Student: A phenylalanine sits in a loop at this site on Wag31, a cell wall synthesis protein from Mycolicibacterium sp. GF69. Our binder is a nanobody, and both chains are numbered sequentially.

Target: MADLERQLAEPRDAHDPGAGRHRLTAEEVHNVAFSKPPLFKRGYDEDEVDAFLERVETTLRDPSAAGGLKPADLDGLTFSKPPIGKRGYNEDEVDSFLRLIEIELTQRS

Starting nanobody: QVQLQESGGGLVQPGGSLRLSCAASGTISSITNMGWYRQAPGKERELVASIYPGDFTAYAESVEGRFTISRDNVKNTLYLQMNSLKPEDTAMYYCRDGKSDSWGQGTQVTVSS

Here is the predicted structure of the unmutated complex.
Amino acid sequence: MADLERQLAEPRDAHDPGAGRHRLTAEEVHNVAFSKPPLFKRGYDEDEVDAFLERVETTLRDPSAAGGLKPADLDGLTFSKPPIGKRGYNEDEVDSFLRLIEIELTQRS
Amino acid sequence: QVQLQESGGGLVQPGGSLRLSCAASGTISSITNMGWYRQAPGKERELVASIYPGDFTAYAESVEGRFTISRDNVKNTLYLQMNSLKPEDTAMYYCRDGKSDSWGQGTQVTVSS
Repeated sequence: MADLERQLAEPRDAHDPGAGRHRLTAEEVHNVAFSKPPLFKRGYDEDEVDAFLERVETTLRDPSAAGGLKPADLDGLTFSKPPIGKRGYNEDEVDSFLRLIEIELTQRS
Repeated sequence: QVQLQESGGGLVQPGGSLRLSCAASGTISSITNMGWYRQAPGKERELVASIYPGDFTAYAESVEGRFTISRDNVKNTLYLQMNSLKPEDTAMYYCRDGKSDSWGQGTQVTVSS
């Protein structure tokens, strides 16, 4: 049965796996949780990563605020190793998420 | 505490496809990130694909374009569709939940050359 309404209806974003046109939100950044690094490896310092992500959240909530992040602020961004006795955040997970943040900031520029 | 159980592995020829599933039990937040890792014999466990809040995805360079991570938040199940499989994809594949820092037991994928 050729349904004209179905043929004229555009595909809905709900059927596009992971590729909807939604934008990364401050709440989504707030909810990210990073795993510990692999055994015997130290990751990124948790406090530094957390502080940076708070700046991301602030930027996403108020793009007009002075001191907001720009895509260029992620160029060459890296974090210190955690203090002795702490494992920190998994570097690969953080780095992958930073790339997503850079894409979002570029789209908003 | 979250328990994760992977399934869907097996023996497949190069160029073939497999779909891995990771069923979660217990309380899990579908708004946090999950990922697939793999470990080949003698190698370190490596991140293959991540899915983040908002269903944003990221992939290791070696699998980009061939693998697709997705999840069904109603079923609490994470998936990895693996296409165009290569012998170097042979590994034990693990599901991970970032919030609970839980791992599954793994499912073996073997791509015979």

How do they meet?

Tutor: All structures and binding effects here are computed, with nothing measured. That phenylalanine is target Phe34, near the binder's CDR3. CDR1 touches target Asn31, while CDR2 reaches from target His22 to the helix carrying Phe97 and Leu100. In the binder's framework, Tyr37 hydrogen-bonds to target Asn90 and Glu93, and Glu44 pairs with target Lys41. This design begins as the running best.

Student: What do the swaps P53A and G98I do?

Tutor: They are predicted to impair binding severely. Binder Pro53, in CDR2, rests against target Glu28, Asn31 and Val32, and Gly98, in CDR3, skims the Phe34 loop. The variant has no reliable pose, so neither swap can be singled out.

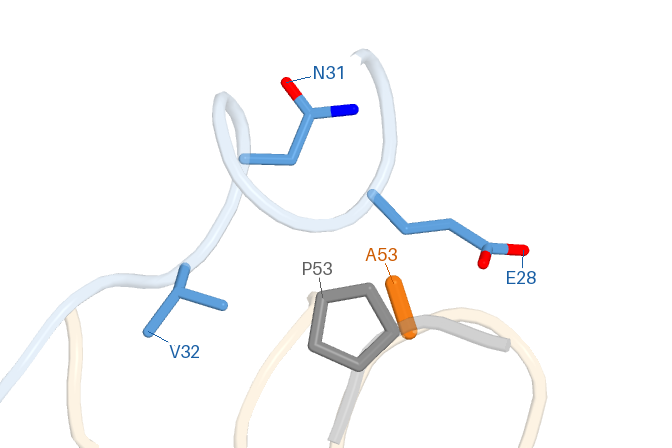
P53A laid onto the earlier pose near target Glu28, Asn31 and Val32, with the old side chain gray, the new orange and target residues blue. Here and below, any dashes link polar atoms that lie close in one sampled model; only those that persist from model to model count as bonds in the text.

Student: And I31L, Y52F and F56N?

Tutor: The predicted effect is negative. In CDR1, Leu31 only grazes target Asn31, where isoleucine packed. In CDR2, Phe52 keeps a hydrophobic seat but lacks the hydroxyl that bonded to target Glu93's backbone. Asn56 gives up the ring's packing on target His22, Arg23 and Leu24. These losses may outweigh a new salt bridge from binder Arg96 to target Glu93.

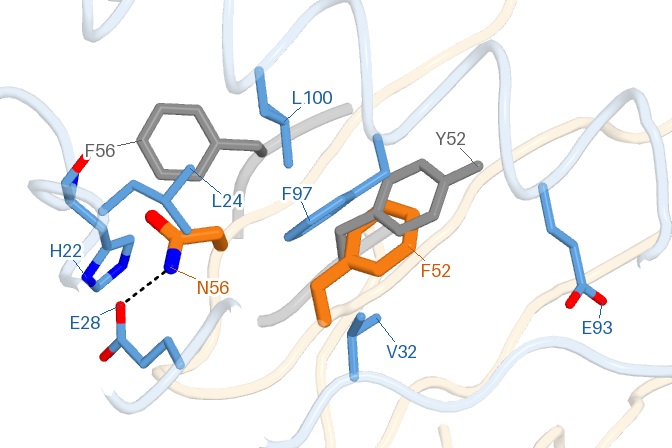
Y52F and F56N with target His22, Leu24, Glu93 and Phe97.

Student: What about P53Y with G98N?

Tutor: This variant badly underperforms in silico and finds no dependable placement. Tyrosine might crowd proline's spot against target Val32, or the loop may miss proline's rigidity, though Asn98 could also contribute.

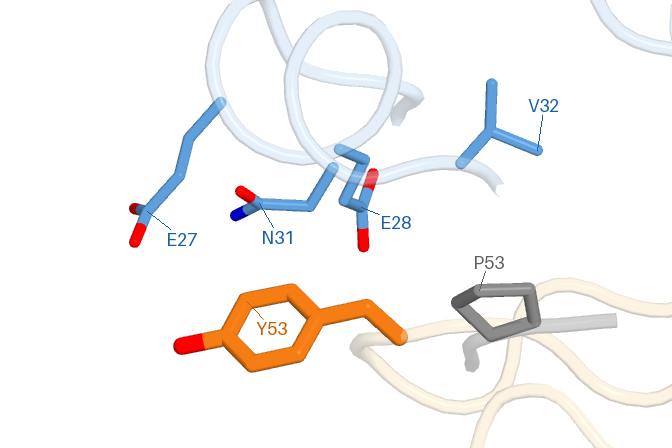
P53Y beside target Glu28, Asn31 and Val32.

Student: How do I31N, T32D and Y52L fare?

Tutor: They are predicted to be very harmful, and the pose becomes uncertain. CDR1 turns more polar beside target Asn31, while Leu52 offers target Phe97 and Leu100 neither a ring nor its breadth.

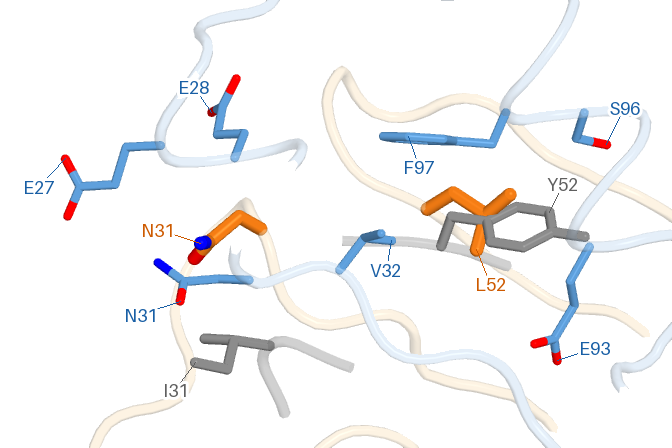
Y52L and I31N with target Asn31, Glu93 and Phe97.

Student: Suppose we combine T32N, Y52F and F56N.

Tutor: The predicted effect is strongly negative, with no trustworthy pose. Binder Thr32 hardly meets target Asn31, so the contacts don't explain why this fares worse than the earlier variant with the same CDR2 swaps.

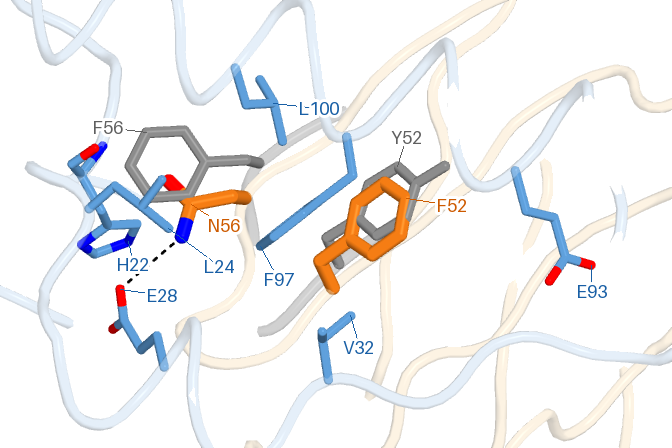
Y52F and F56N near target Leu24, Val32 and Leu100.

Student: What happens with P53I and F56I?

Tutor: They are predicted to impair binding greatly, leaving the complex poorly defined. Both positions stay hydrophobic, so shape may matter: branched isoleucine mimics neither the proline against target Val32 nor the flat ring against target His22.

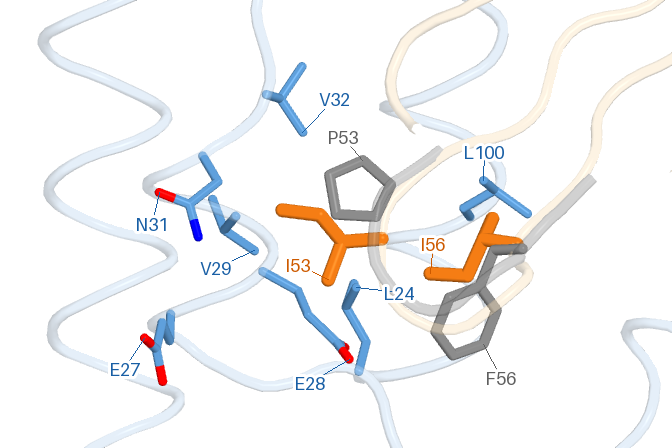
F56I and P53I laid onto the earlier pose near target Leu24, Glu28 and Val32.

Student: And I31Y, Y52E and D97N?

Tutor: These underperform by a wide margin in silico. No firm pose emerges, but Glu52 would put a charge against hydrophobic target Phe97 and near acidic Glu93, a plausible cost. Tyr31 adds bulk, and Asn97 removes a CDR3 charge near target Ser35.

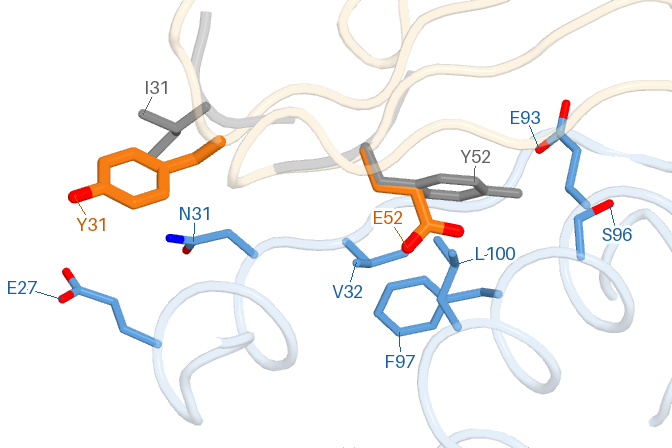
Y52E and I31Y laid onto the earlier pose near target Asn31, Glu93 and Phe97.

Student: What of I31S, Y52F and G98W?

Tutor: They are predicted to be harmless, without clear gain, so the running best stays. The pose shifts, and Trp98 lies against target Phe34 and hydrogen-bonds to Glu93. That may offset Ser31's lighter touch on target Asn31, position 52's lost hydrogen bond, and the one lost between binder Tyr37 and target Asn90.

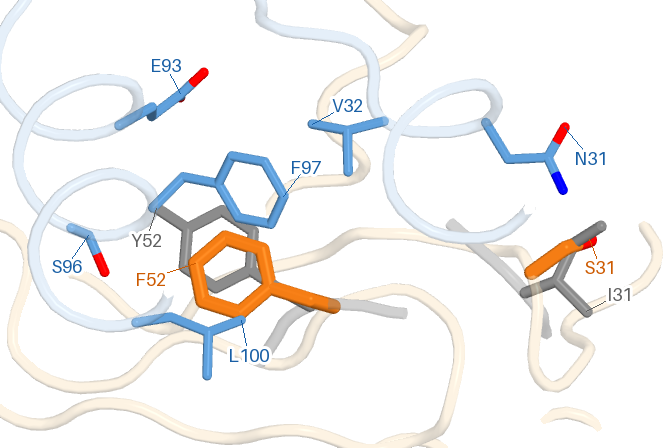
Y52F and I31S with target Asn31, Ser96, Phe97 and Leu100.

Student: How about G54L, F56L and D101S?

Tutor: The predicted effect is sharply negative, and the placement is unreliable. Binder Gly54's backbone bonds to target His22, and a side chain might disturb that CDR2 geometry. The variant also loses the ring at 56 and a CDR3 charge near target Lys36.

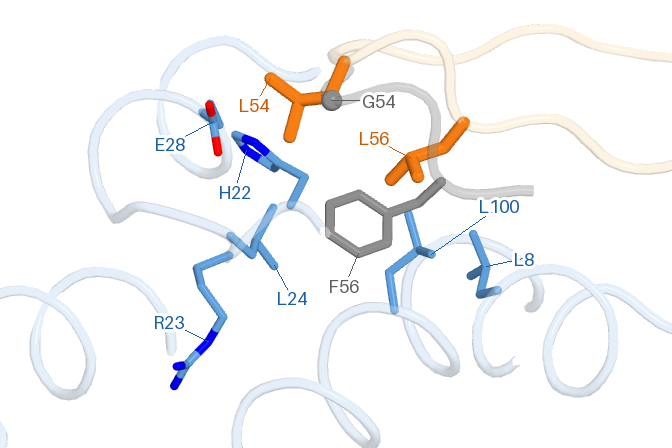
F56L and G54L beside target His22, Arg23 and Leu24.

Student: And I31L with F56Y?

Tutor: That pair is predicted to be very harmful, with no settled pose. The added hydroxyl might fit poorly near target His22 and Leu24, but the contacts don't explain so large a drop from such conservative swaps.

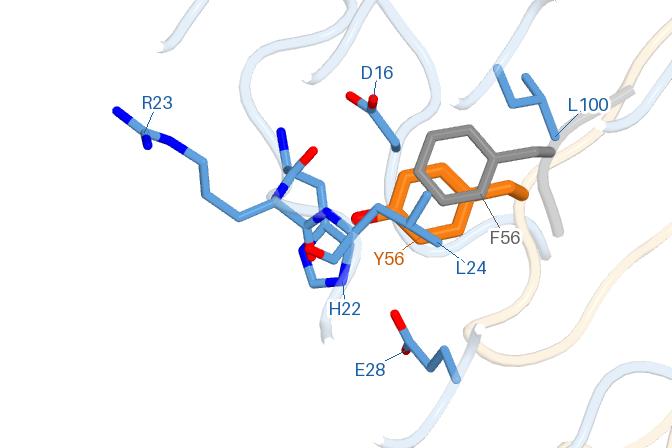
F56Y near target His22, Arg23 and Leu24.

Student: What do G54N, G98Y and D101K give?

Tutor: A large predicted impairment of binding, and no credible pose. Gly54 is replaced again, and Lys101 could repel target Lys36. Tyr98's own effect cannot be separated from theirs.

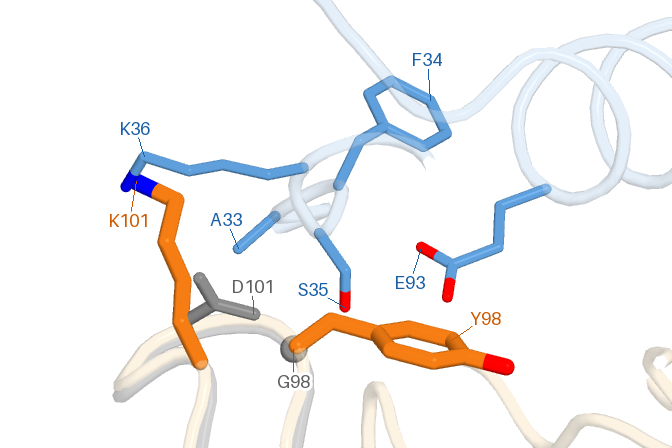
D101K and G98Y laid onto the earlier pose near target Phe34, Ser35 and Lys36.

Student: What about F56N with G98V?

Tutor: It underperforms in silico. Val98 packs against target Ala33 and Phe34, and Asn56 hydrogen-bonds to target Glu28. These gains apparently don't cover losing the ring's packing, binder Ile31's contact with target Asn31, and binder Tyr37's bond to target Asn90.

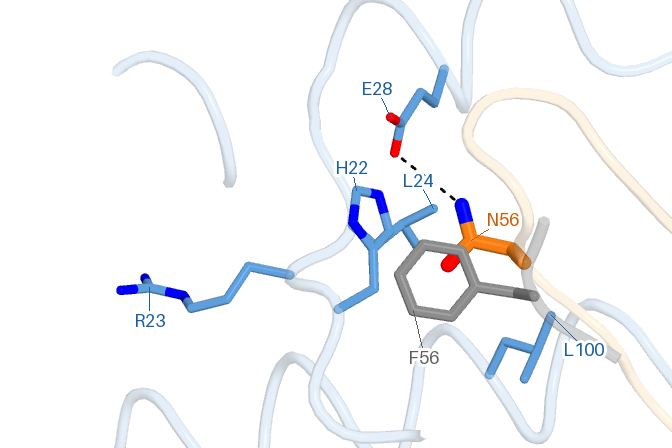
F56N with target His22, Leu24 and Glu28.

Student: And F56M, A58G and R96N?

Tutor: They are predicted to impair binding heavily, leaving the pose in doubt. Flexible methionine replaces the ring, Gly58 removes a CDR2 methyl near target Ser96, and Asn96 may be too short to keep arginine's bond from CDR3 to target Ser35.

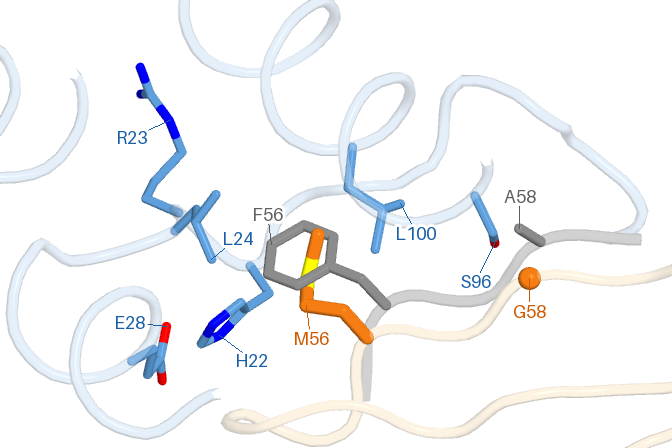
F56M and A58G near target His22, Leu24 and Ser96.

Student: How do I31F, A58K and K99R come out?

Tutor: Their predicted effect is strongly negative, with no convincing pose. Each enlarges a binder side chain, beside target Asn31, Ser96 and Ala33 respectively, so crowding is possible.

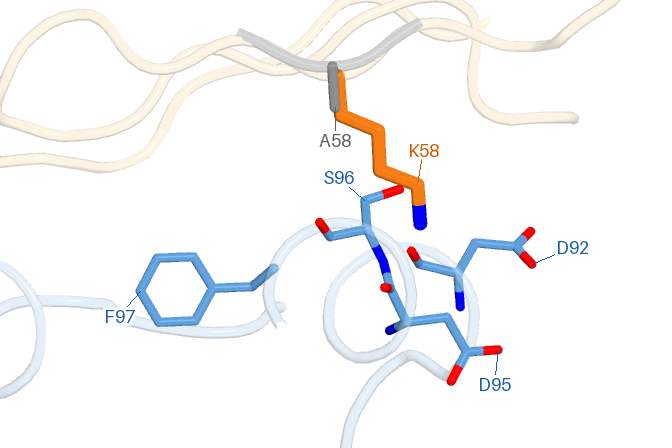
A58K laid onto the earlier pose near target Asp92, Asp95 and Ser96.

Student: What about I31L with G98T?

Tutor: This pair is predicted to improve binding and becomes the running best. Thr98 packs along target Ala33, Phe34 and Ser35, hydrogen-bonding to the serine. As the pose shifts, binder Asn33 gains a bond to target Asn31's backbone, though binder Tyr37 loses target Asn90. Leu31 makes no lasting contact, which suggests threonine matters more, but neither swap is tested alone.

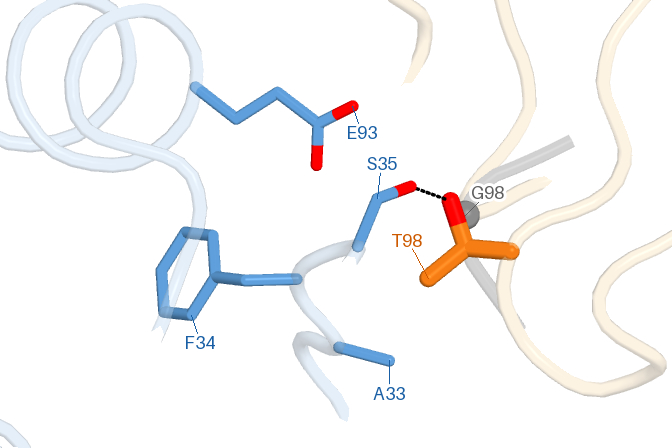
G98T with target Ala33, Phe34 and Ser35.

Student: On that design, what do D55E and R96K do?

Tutor: They are predicted to be harmful. The pose moves, and Glu55 in CDR2 loses aspartate's faint contact with target Arg12. Lys96 still bonds to target Ser35, so the contacts leave the decline largely unexplained.

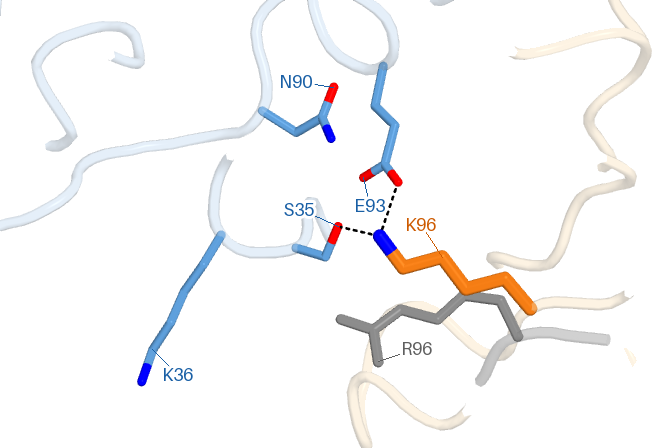
R96K near target Ser35, Lys36 and Glu93.

Student: And Y52F, F56N and T98Y?

Tutor: This variant far outperforms the running best in silico and replaces it. Tyr98 gives up threonine's hydrogen bond but spans from the Phe34 loop to target Glu93. In the shifted pose, Phe52 loses its bond to Glu93 yet reaches Phe34 alongside target Val32, Phe97 and Leu100. Asn56 trades packing for a bond to target Glu28, and binder Tyr37 regains target Asn90. Both CDR2 swaps appeared in poorer variants, so the benefit probably depends on the combination.

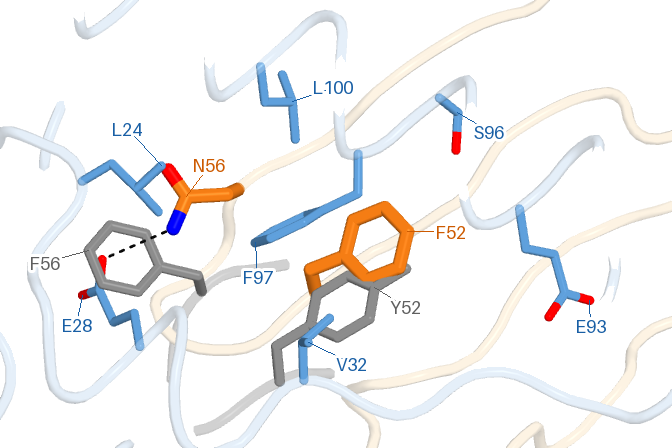
Y52F and F56N with target Glu28, Val32, Phe97 and Leu100.

Student: What do S29N, F52V and T57W do from there?

Tutor: They are predicted to impair binding drastically, and no stable pose appears. Valine probably underfills the ring's hydrophobic seat, and Trp57 in CDR2 may crowd target Leu100. Ser29, in CDR1, had no persistent contact to lose.

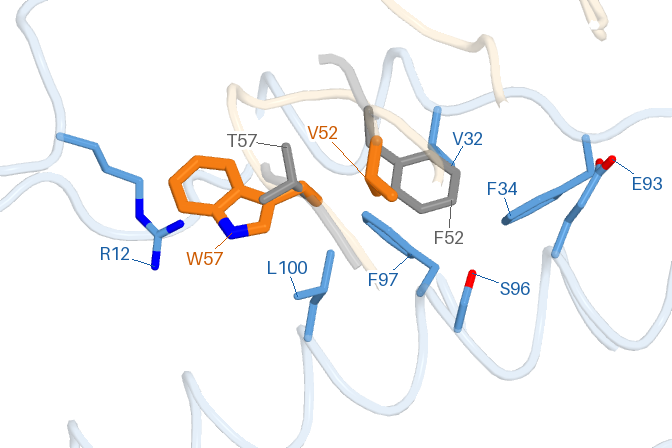
F52V and T57W laid onto the earlier pose near target Phe34, Phe97 and Leu100.

Student: Which design is best overall?

Tutor: The one carrying I31L, Y52F, F56N and G98Y. It far outperforms the start in silico, with a confidently modelled interface.

Final nanobody: QVQLQESGGGLVQPGGSLRLSCAASGTISSLTNMGWYRQAPGKERELVASIFPGDNTAYAESVEGRFTISRDNVKNTLYLQMNSLKPEDTAMYYCRDYKSDSWGQGTQVTVSS

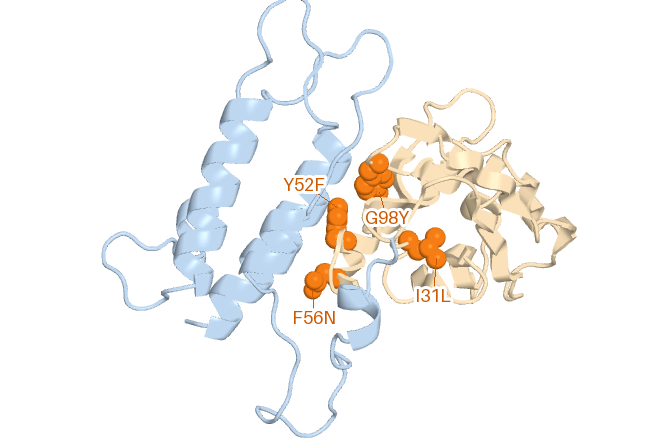
The final complex, with the target pale blue, the binder pale orange and side chains that differ from the start as orange spheres.

Student: So what does this target want?

Tutor: The predictions favor aromatic rings on either side of the interface with target Phe34: binder Phe52 against Val32, Phe97 and Leu100, and Tyr98 along the loop toward Glu93. In that setting, Asn56 offers target Glu28 a hydrogen bond. Around them, the favored design keeps polar partners: binder Asn33 for the target backbone, Tyr37 for Asn90 and Glu93, Glu44 for Lys41, and Arg96 for Ser35 and Glu93.

The predictions disfavor replacing binder Pro53 or Gly54, putting a nonaromatic side chain at 52, or changing Phe56 without the accompanying aromatic pair. Since every variant combines swaps, these preferences remain inferences.